A lone tryptophan stands out among the leucines, glutamates and arginines of this largely helical site. It belongs to the target, a HEAT repeat protein from Cyanophyceae, and the sequence shown may be just one domain.

Target sequence: MNEIEIRGHLQSDDPQRRMRGLTALRDYEPEVAVPLLTNLVGDPEVLVRSFVAMGLGRKRSQSGFEALVTMLGDGDANIRAEAASSLALYGEASVPYLRRLFREDVGWLSRHGIIASLMEMSYPDVLLELCKQGLSDRNLLVRETALDGLGSLANTIESDRALELLLPQVDSPQWQLRSRVAHALRHFSDERAEAALEQLRHDRDHRVVATLLDAAF

The starting minibinder has 65 residues and meets the target mainly through its second and third helices.

Starting sequence: SKKEKLIELIKKLAKEFSEMPGAMAKFRAAQLLVLLEEVKKMGDNPPFSVEQIKDKYDFMKDRLK

This is the structural model for those sequences.
């Protein structure tokens, strides 16, 4: 599909045609793709805006970065989360915006996605900070993801601080959190982690015990 | 129905991502579960097609390999 055909698709009243145009931009350089993507940041269809955010993450440019920053304010929770994960691909420059969104977003999905993105980045101090905040999140999935994030810090300069945040969660009243703690503690080579894992092997909830039996997988 | 087919695809994709390793796979599963709840609240003709959802998440799945 050439550029003239793509522009025709992107101007269509049919969102499926707009989506085909966005997919075709995957083969184009940022100088061509980014202006066309940014024209659709305000598209009425959530899925179109999602493809825009994904495309701007792949087609790295300064204007793409700025467009993704505006999309962090989207009314739809899925778009805010997608924009955050795409912005994270820009590396260190994204960190202030991810920290702000994590603190300020009323929706939980972006907080989940930000922790997940940071686990694939090289900023252990930022990941520790946000996981610490996430442990008290109202949303169980954010709390679980925060525990996973702390586990991923085992081989970093934040390892001891991450373990100190994990250990109290061994006694959580929620079996889901005790299961995630068990999974996270396996990454640590520390006597406190070993003792906590031994306690969790005898947990009252079979699903926590099963997590430790399935450790090899 | 169109809605029922879409619900079944979203459930299938969410399960597939939830079984993949890594935090990003779990995040994609969470995105799909949020989308599932929105689709359930829609009328019988949601504005999303099965093909559109499948294309997006198949692309993301390939990136996690």
């Amino acid at each position: 599909m050439n550029e003239i055909e793509i522009r025709g698709h992107l101007q269509s009243d049919d969102p499926q045609r707009r989506m085909r145009g966005l997919t075709a931009l995957r083969d184009y350089e940022p100088e061509v793709a980014v202006p066309l993507l940014t024209n659709l940041v305000g598209d009425p269809e959530v899925l179109v805006r999602s493809f825009v955010a994904m495309g701007l993450g792949r087609k790295r440019s300064q204007s793409g970065f700025e467009a993704l920053v505006t999309m962090l304010g989207d009314g739809d929770a899925n778009i805010r989360a997608e924009a955050a994960s795409s912005l994270a691909l820009y590396g260190e420059a994204s960190v202030p915006y991810l920290r702000r969104l994590f603190r300020e977003d009323v929706g939980w999905l972006s907080r989940h996605g930000i922790i997940a993105s940071l686990m694939e980045m090289s900023y252990p101090d930022v990941l520790l900070e946000l996981c610490k905040q996430g442990l008290s999140d109202r949303n169980l999935l954010v709390r679980e993801t925060a525990l996973d994030g702390l586990g991923s810090l085992a081989n970093t300069i934040e390892s001891d601080r991450a373990l100190e945040l994990l250990l109290p969660q061994v006694d959580s009243p929620q079996w889901q959190l005790r299961s995630r703690v068990a999974h996270a503690l396996r990454h640590f080579s520390d006597e406190r982690a070993e003792a906590a894992l031994e306690q969790l092997r005898h947990d009252r909830d079979h699903r926590v015990v099963a997590t430790l039996l399935d450790a090899a997988f | 129905s169109k809605k029922e087919k879409l619900i079944e695809l979203i459930k299938k994709l969410a399960k597939e991502f939830s079984e993949m390793p890594g935090a990003m796979a779990k995040f994609r599963a969470a995105q799909l579960l949020v989308l599932l709840e929105e689709v359930k609240k829609m009328g019988d003709n949601p504005p999303f097609s099965v093909e559109q959802i499948k294309d997006k998440y198949d692309f993301m799945k390939d990136r996690l390999k």

All structures and binding outcomes here are computed, and none has been measured. Each variant is made from the current lead, the best design so far, and compared with it.

## Positions 53 and 56

What do I53W and K56S do in helix 3? Together they are predicted to destabilize the complex. Trp53 meets target Leu47, as isoleucine does. Ser56 keeps target Phe51 but loses lysine's contact with Met54, hydrogen bond to Ser50 and salt bridge to Glu82. The shortened side chain may be responsible, though the edits are not separated.

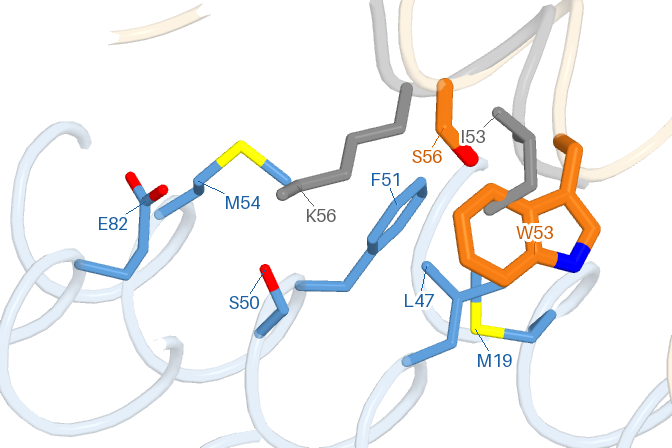
K56S and I53W near target Leu47, Phe51 and Glu82, with old side chains gray, new ones orange and target residues blue. Each close-up shows one of several predicted models, with close polar atoms joined by dashes; the discussion ignores those that don't recur across predictions.

## Positions 31 and 52

How does Q31N fare with Q52Y? The variant comes out far behind in the prediction. In helix 2, the shorter Asn31 gives up target Leu109 and a hydrogen bond to Glu82, bonding to Asn78 instead. In helix 3, Tyr52 leaves target Leu47 for Met19 and Arg20. Either change could carry the cost.

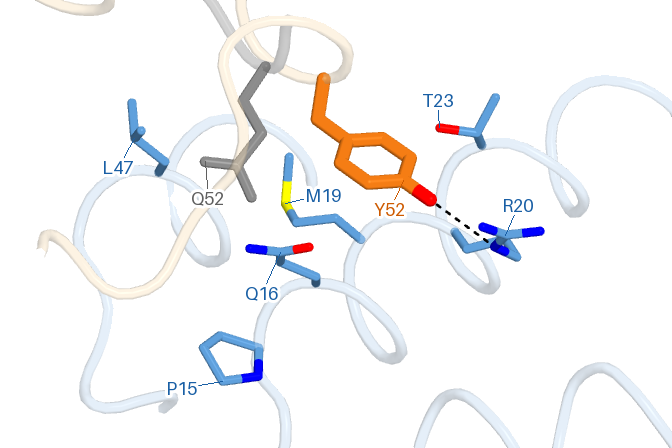
Q52Y beside target Gln16, Met19, Arg20 and Leu47.

## Positions 31 and 48

What about Q31K with F48V? This pair is predicted to destabilize the complex. Lys31 turns the hydrogen bond with target Glu82 into a salt bridge, while the binder's loop residue 48 stays against target Leu47. The contacts do not explain the decline.

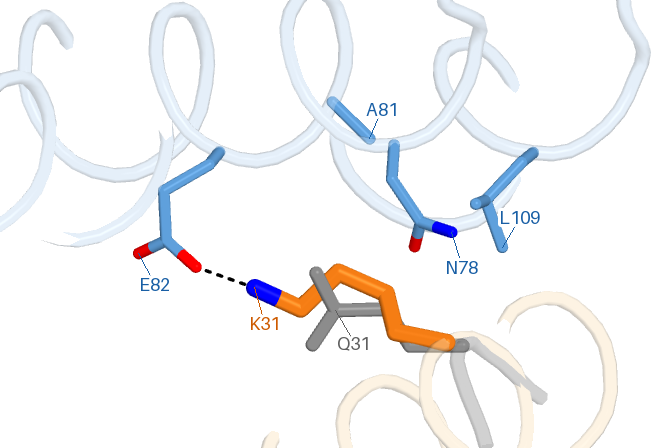
Q31K beside target Glu82 and Leu109.

## Arginine at 56

Does K56R make a difference? It comes out about level in the prediction and is not kept. Arginine, also long and positive, repeats lysine's contacts with target Ser50, Phe51, Met54 and Glu82.

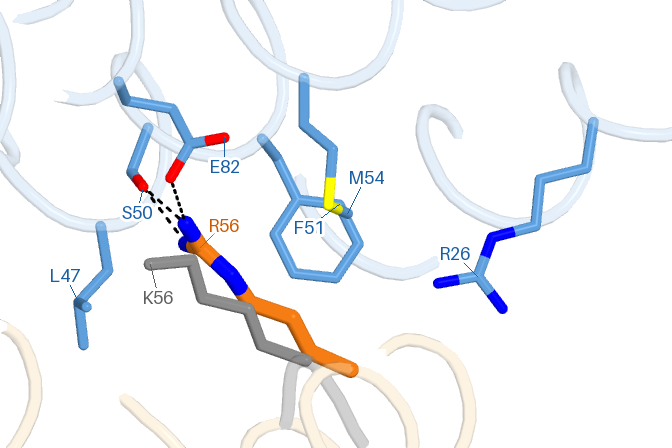
K56R among target Ser50, Phe51, Met54 and Glu82.

## Glutamine at 26

What follows from K26Q in helix 2? Predicted stability is essentially unchanged, so the starting design remains the current lead. Both side chains only graze target His112 and Arg180, which suggests little is at stake.

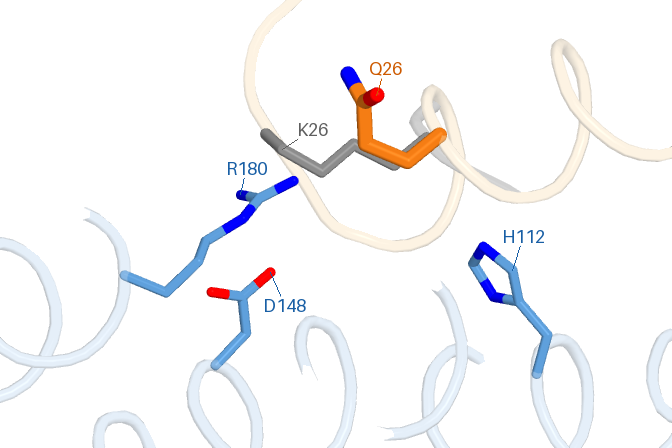
K26Q near target His112, Asp148 and Arg180.

## Positions 2 and 50

How do K2E and V50E affect the design? They are predicted to stabilize the complex, and both enter the current lead. Neither position, in helices 1 and 3 respectively, holds a lasting target contact before or after. Elsewhere, binder Gln31 and Gln52 gain hydrogen bonds to target Asn78 and Gln16, and binder Pro47 meets target Glu45. The benefit appears indirect, perhaps through overall charge.

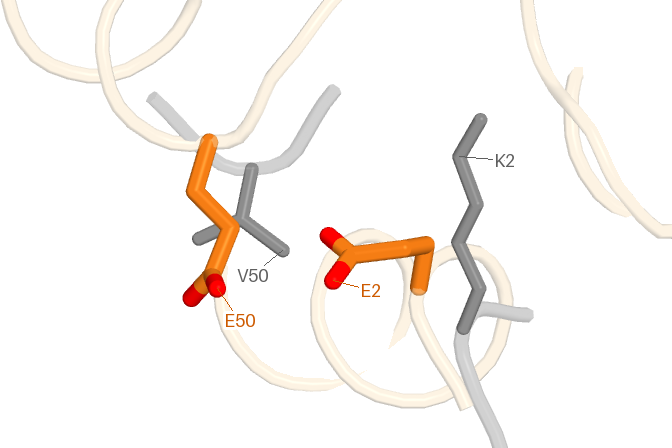
K2E and V50E, with no target residue close enough to draw.

## Asparagine at 31

What does Q31N do alone? It falls behind the current lead in the prediction. Asn31 hydrogen bonds to target Asn78 but loses Glu82 and Leu109. Asparagine offers the same amide on a chain one carbon shorter, so reach probably matters here.

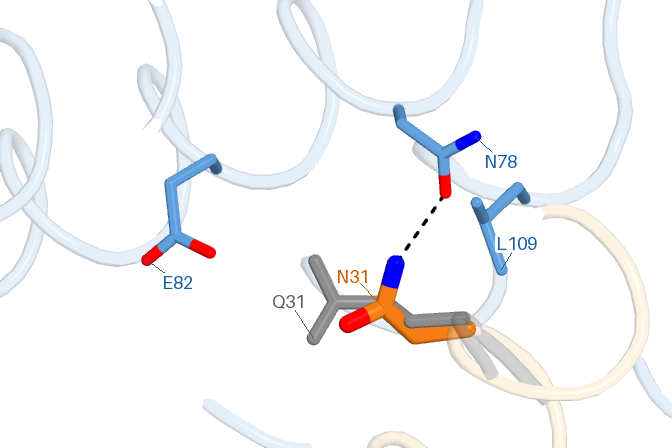
Q31N with target Asn78, Glu82 and Leu109.

## Positions 26 and 27

What happens with K26A and F27R? They are predicted to destabilize the complex severely. In the current lead, Lys26 lies near the like charge of target Arg180, and Phe27 nestles among target Ala81, Leu109, His112 and Gly113. The variant cannot be placed reliably, so its contacts are unknown. A charge in that mostly nonpolar pocket is a plausible cause.

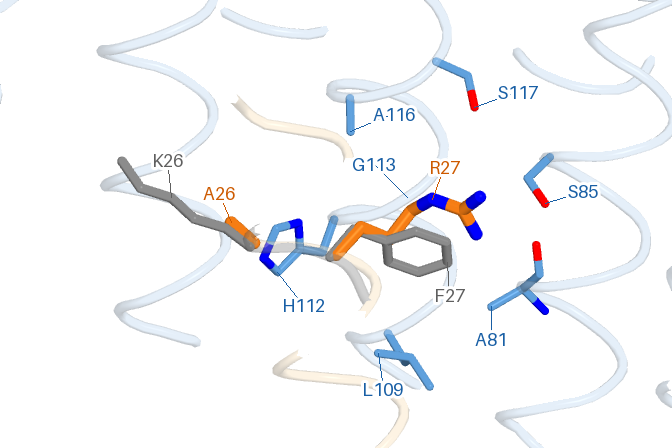
F27R and K26A laid onto the earlier design's pose, near target Ala81, Leu109, His112 and Gly113.

## Positions 34 and 60

Where do V34R and M60K leave the design? It lands far behind in the prediction. In helix 2, Val34 rests against target Trp108 and Leu109, whereas arginine meets Asn78 instead. In helix 3, Lys60 loses methionine's contact with target Met54. Both edits give up hydrophobic contact, a likely cost that cannot be divided between them.

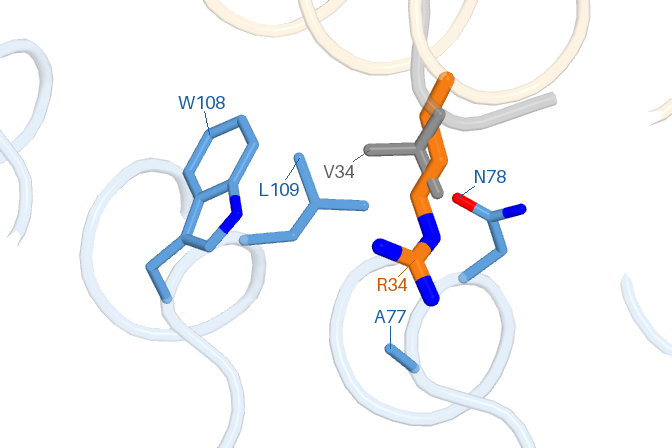
V34R near target Asn78, Trp108 and Leu109.

## Positions 23 and 24

Do A23G and M24K shift the balance? The prediction is roughly a tie, and neither helix 2 edit is kept. Gly23 loses alanine's snug fit against target Ala116 and Met119, while Lys24 retains methionine's neighbors and adds a salt bridge to target Glu120. Loss and gain may cancel.

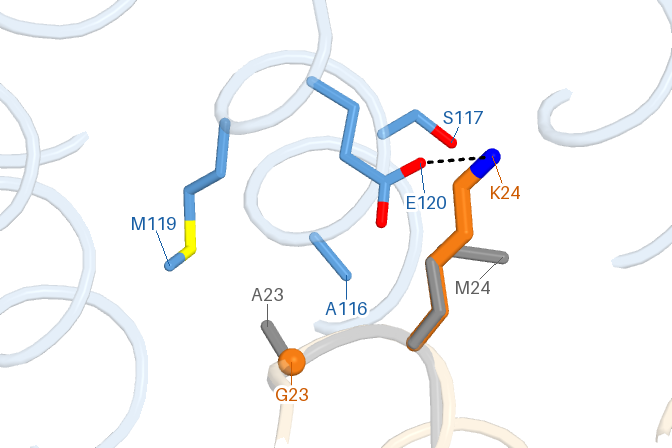
M24K and A23G beside target Ala116, Met119 and Glu120.

## Positions 27 and 31

How does F27R fare alongside Q31E? The pair is predicted to destabilize the complex greatly. Arg27 hydrogen bonds to target Ser85 and the backbone of Ala81, but lacks the ring's contacts with Leu109 and His112. Glu31 puts a negative charge beside target Glu82, where glutamine makes a hydrogen bond. Poorer packing and repulsion may both contribute.

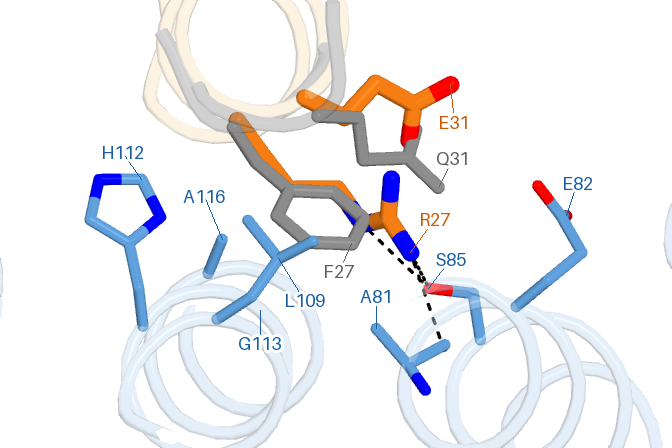
F27R and Q31E among target Ala81, Glu82, Ser85 and Leu109.

## Valine at 53

What does I53V bring? It comes out ahead in the prediction and joins the current lead. Isoleucine sits against target Leu47, which valine only brushes. Nearby, binder Gln52 trades its hydrogen bond to target Gln16 for contact with Phe51, and binder Asp55 settles against target Thr23. The smaller side chain may let helix 3 seat differently.

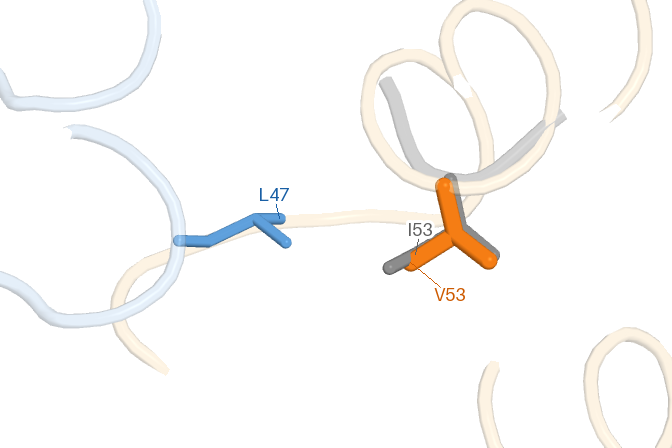
I53V beside target Leu47.

## Positions 27 and 55

What comes of combining F27M and D55A? The variant runs about even in the prediction and is set aside. Met27 touches the same target residues as phenylalanine. Ala55 gives up target Thr23 and the salt bridge to Arg26, meeting Phe51 instead, while binder Asp62 takes over the bridge to target Arg26, possibly compensating.

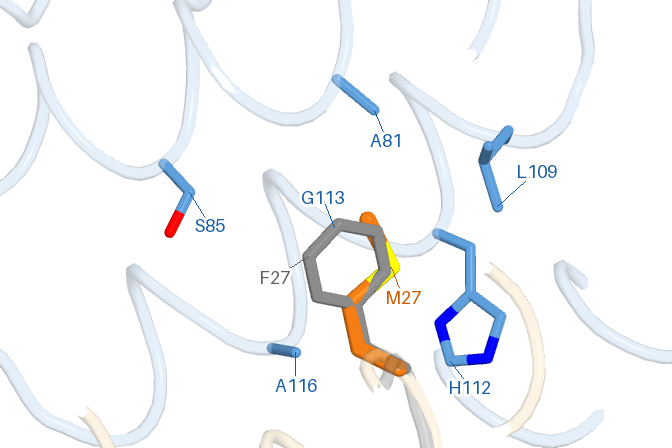
F27M, from the paired variant, among target Ala81, Leu109, His112 and Gly113.

## Methionine at 27

And F27M by itself? It is predicted to destabilize the complex sharply. This time Met27 keeps target Ala81 and Gly113 but loses Leu109 and His112. Given the tie when D55A is present, flexible methionine seems able to replace the ring only in some settings.

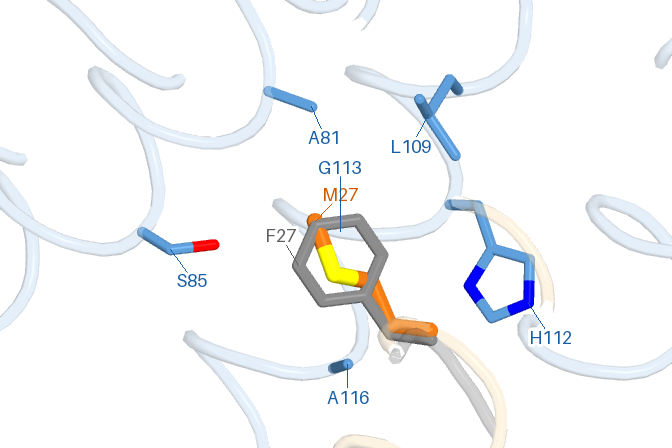
F27M alone, among target Ala81, Leu109, His112 and Gly113.

## Leucine at 56

How does the design respond to K56L? The edit is predicted to stabilize the complex and is kept. Leu56 gives up target Phe51 and the Glu82 salt bridge, retains Met54 and gains Leu47. Binder Gln31 also engages target Asn78 more fully, although binder Asp55 loses its bridge to target Arg26. A sizable nonpolar side chain may suit this oily patch better than charged lysine and arginine or small, polar serine.

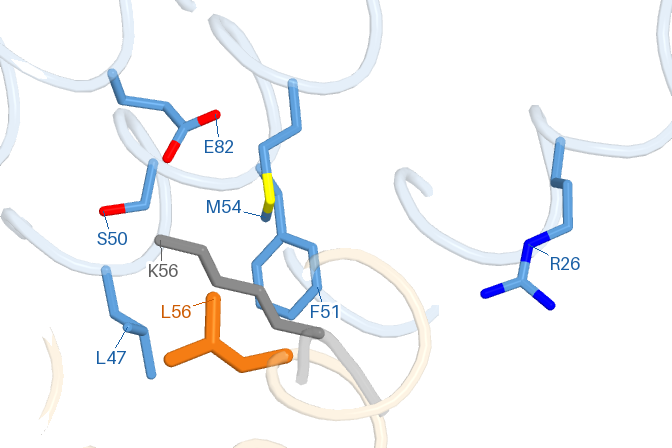
K56L among target Leu47, Phe51, Met54 and Glu82.

## What the target wants

Which design ranks highest? The one carrying K2E, V50E, I53V and K56L comes out far ahead of the start in the prediction, with a confidently modelled interface.

Final sequence: SEKEKLIELIKKLAKEFSEMPGAMAKFRAAQLLVLLEEVKKMGDNPPFSEEQVKDLYDFMKDRLK

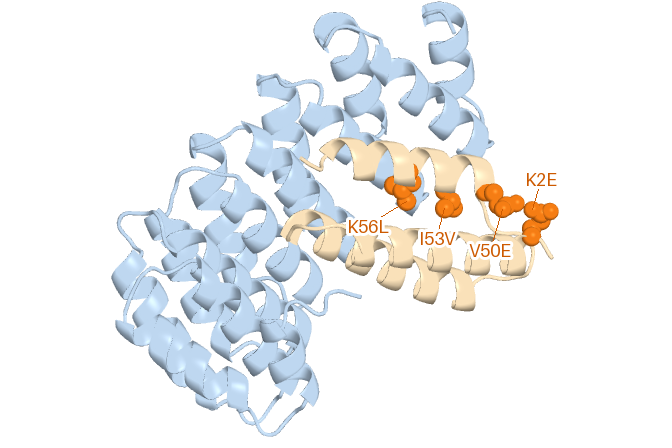
The whole final complex, with the target pale blue, the binder pale orange and side chains that differ from the start as orange spheres.

What should a binder offer this site? On helix 2, the predictions favor phenylalanine at 27 for the pocket around target Leu109 and His112, and glutamine at 31 to span target Asn78, Glu82 and Leu109. Compact, nonpolar Val34 appears to suit target Trp108, though the evidence comes from a paired edit. Binder Arg28 forms a salt bridge with target Glu82 but is never varied.

On helix 3, the predictions favor valine at 53 and leucine at 56, near target Leu47 and Met54. Away from the interface, they favor glutamates at binder positions 2 and 50, taken together. They argue against shortening Gln31 to asparagine or swapping Phe27 for methionine alone. Charged residues at binder positions 27, 31, 34 and 60 also look best avoided, although each is tried only alongside another edit.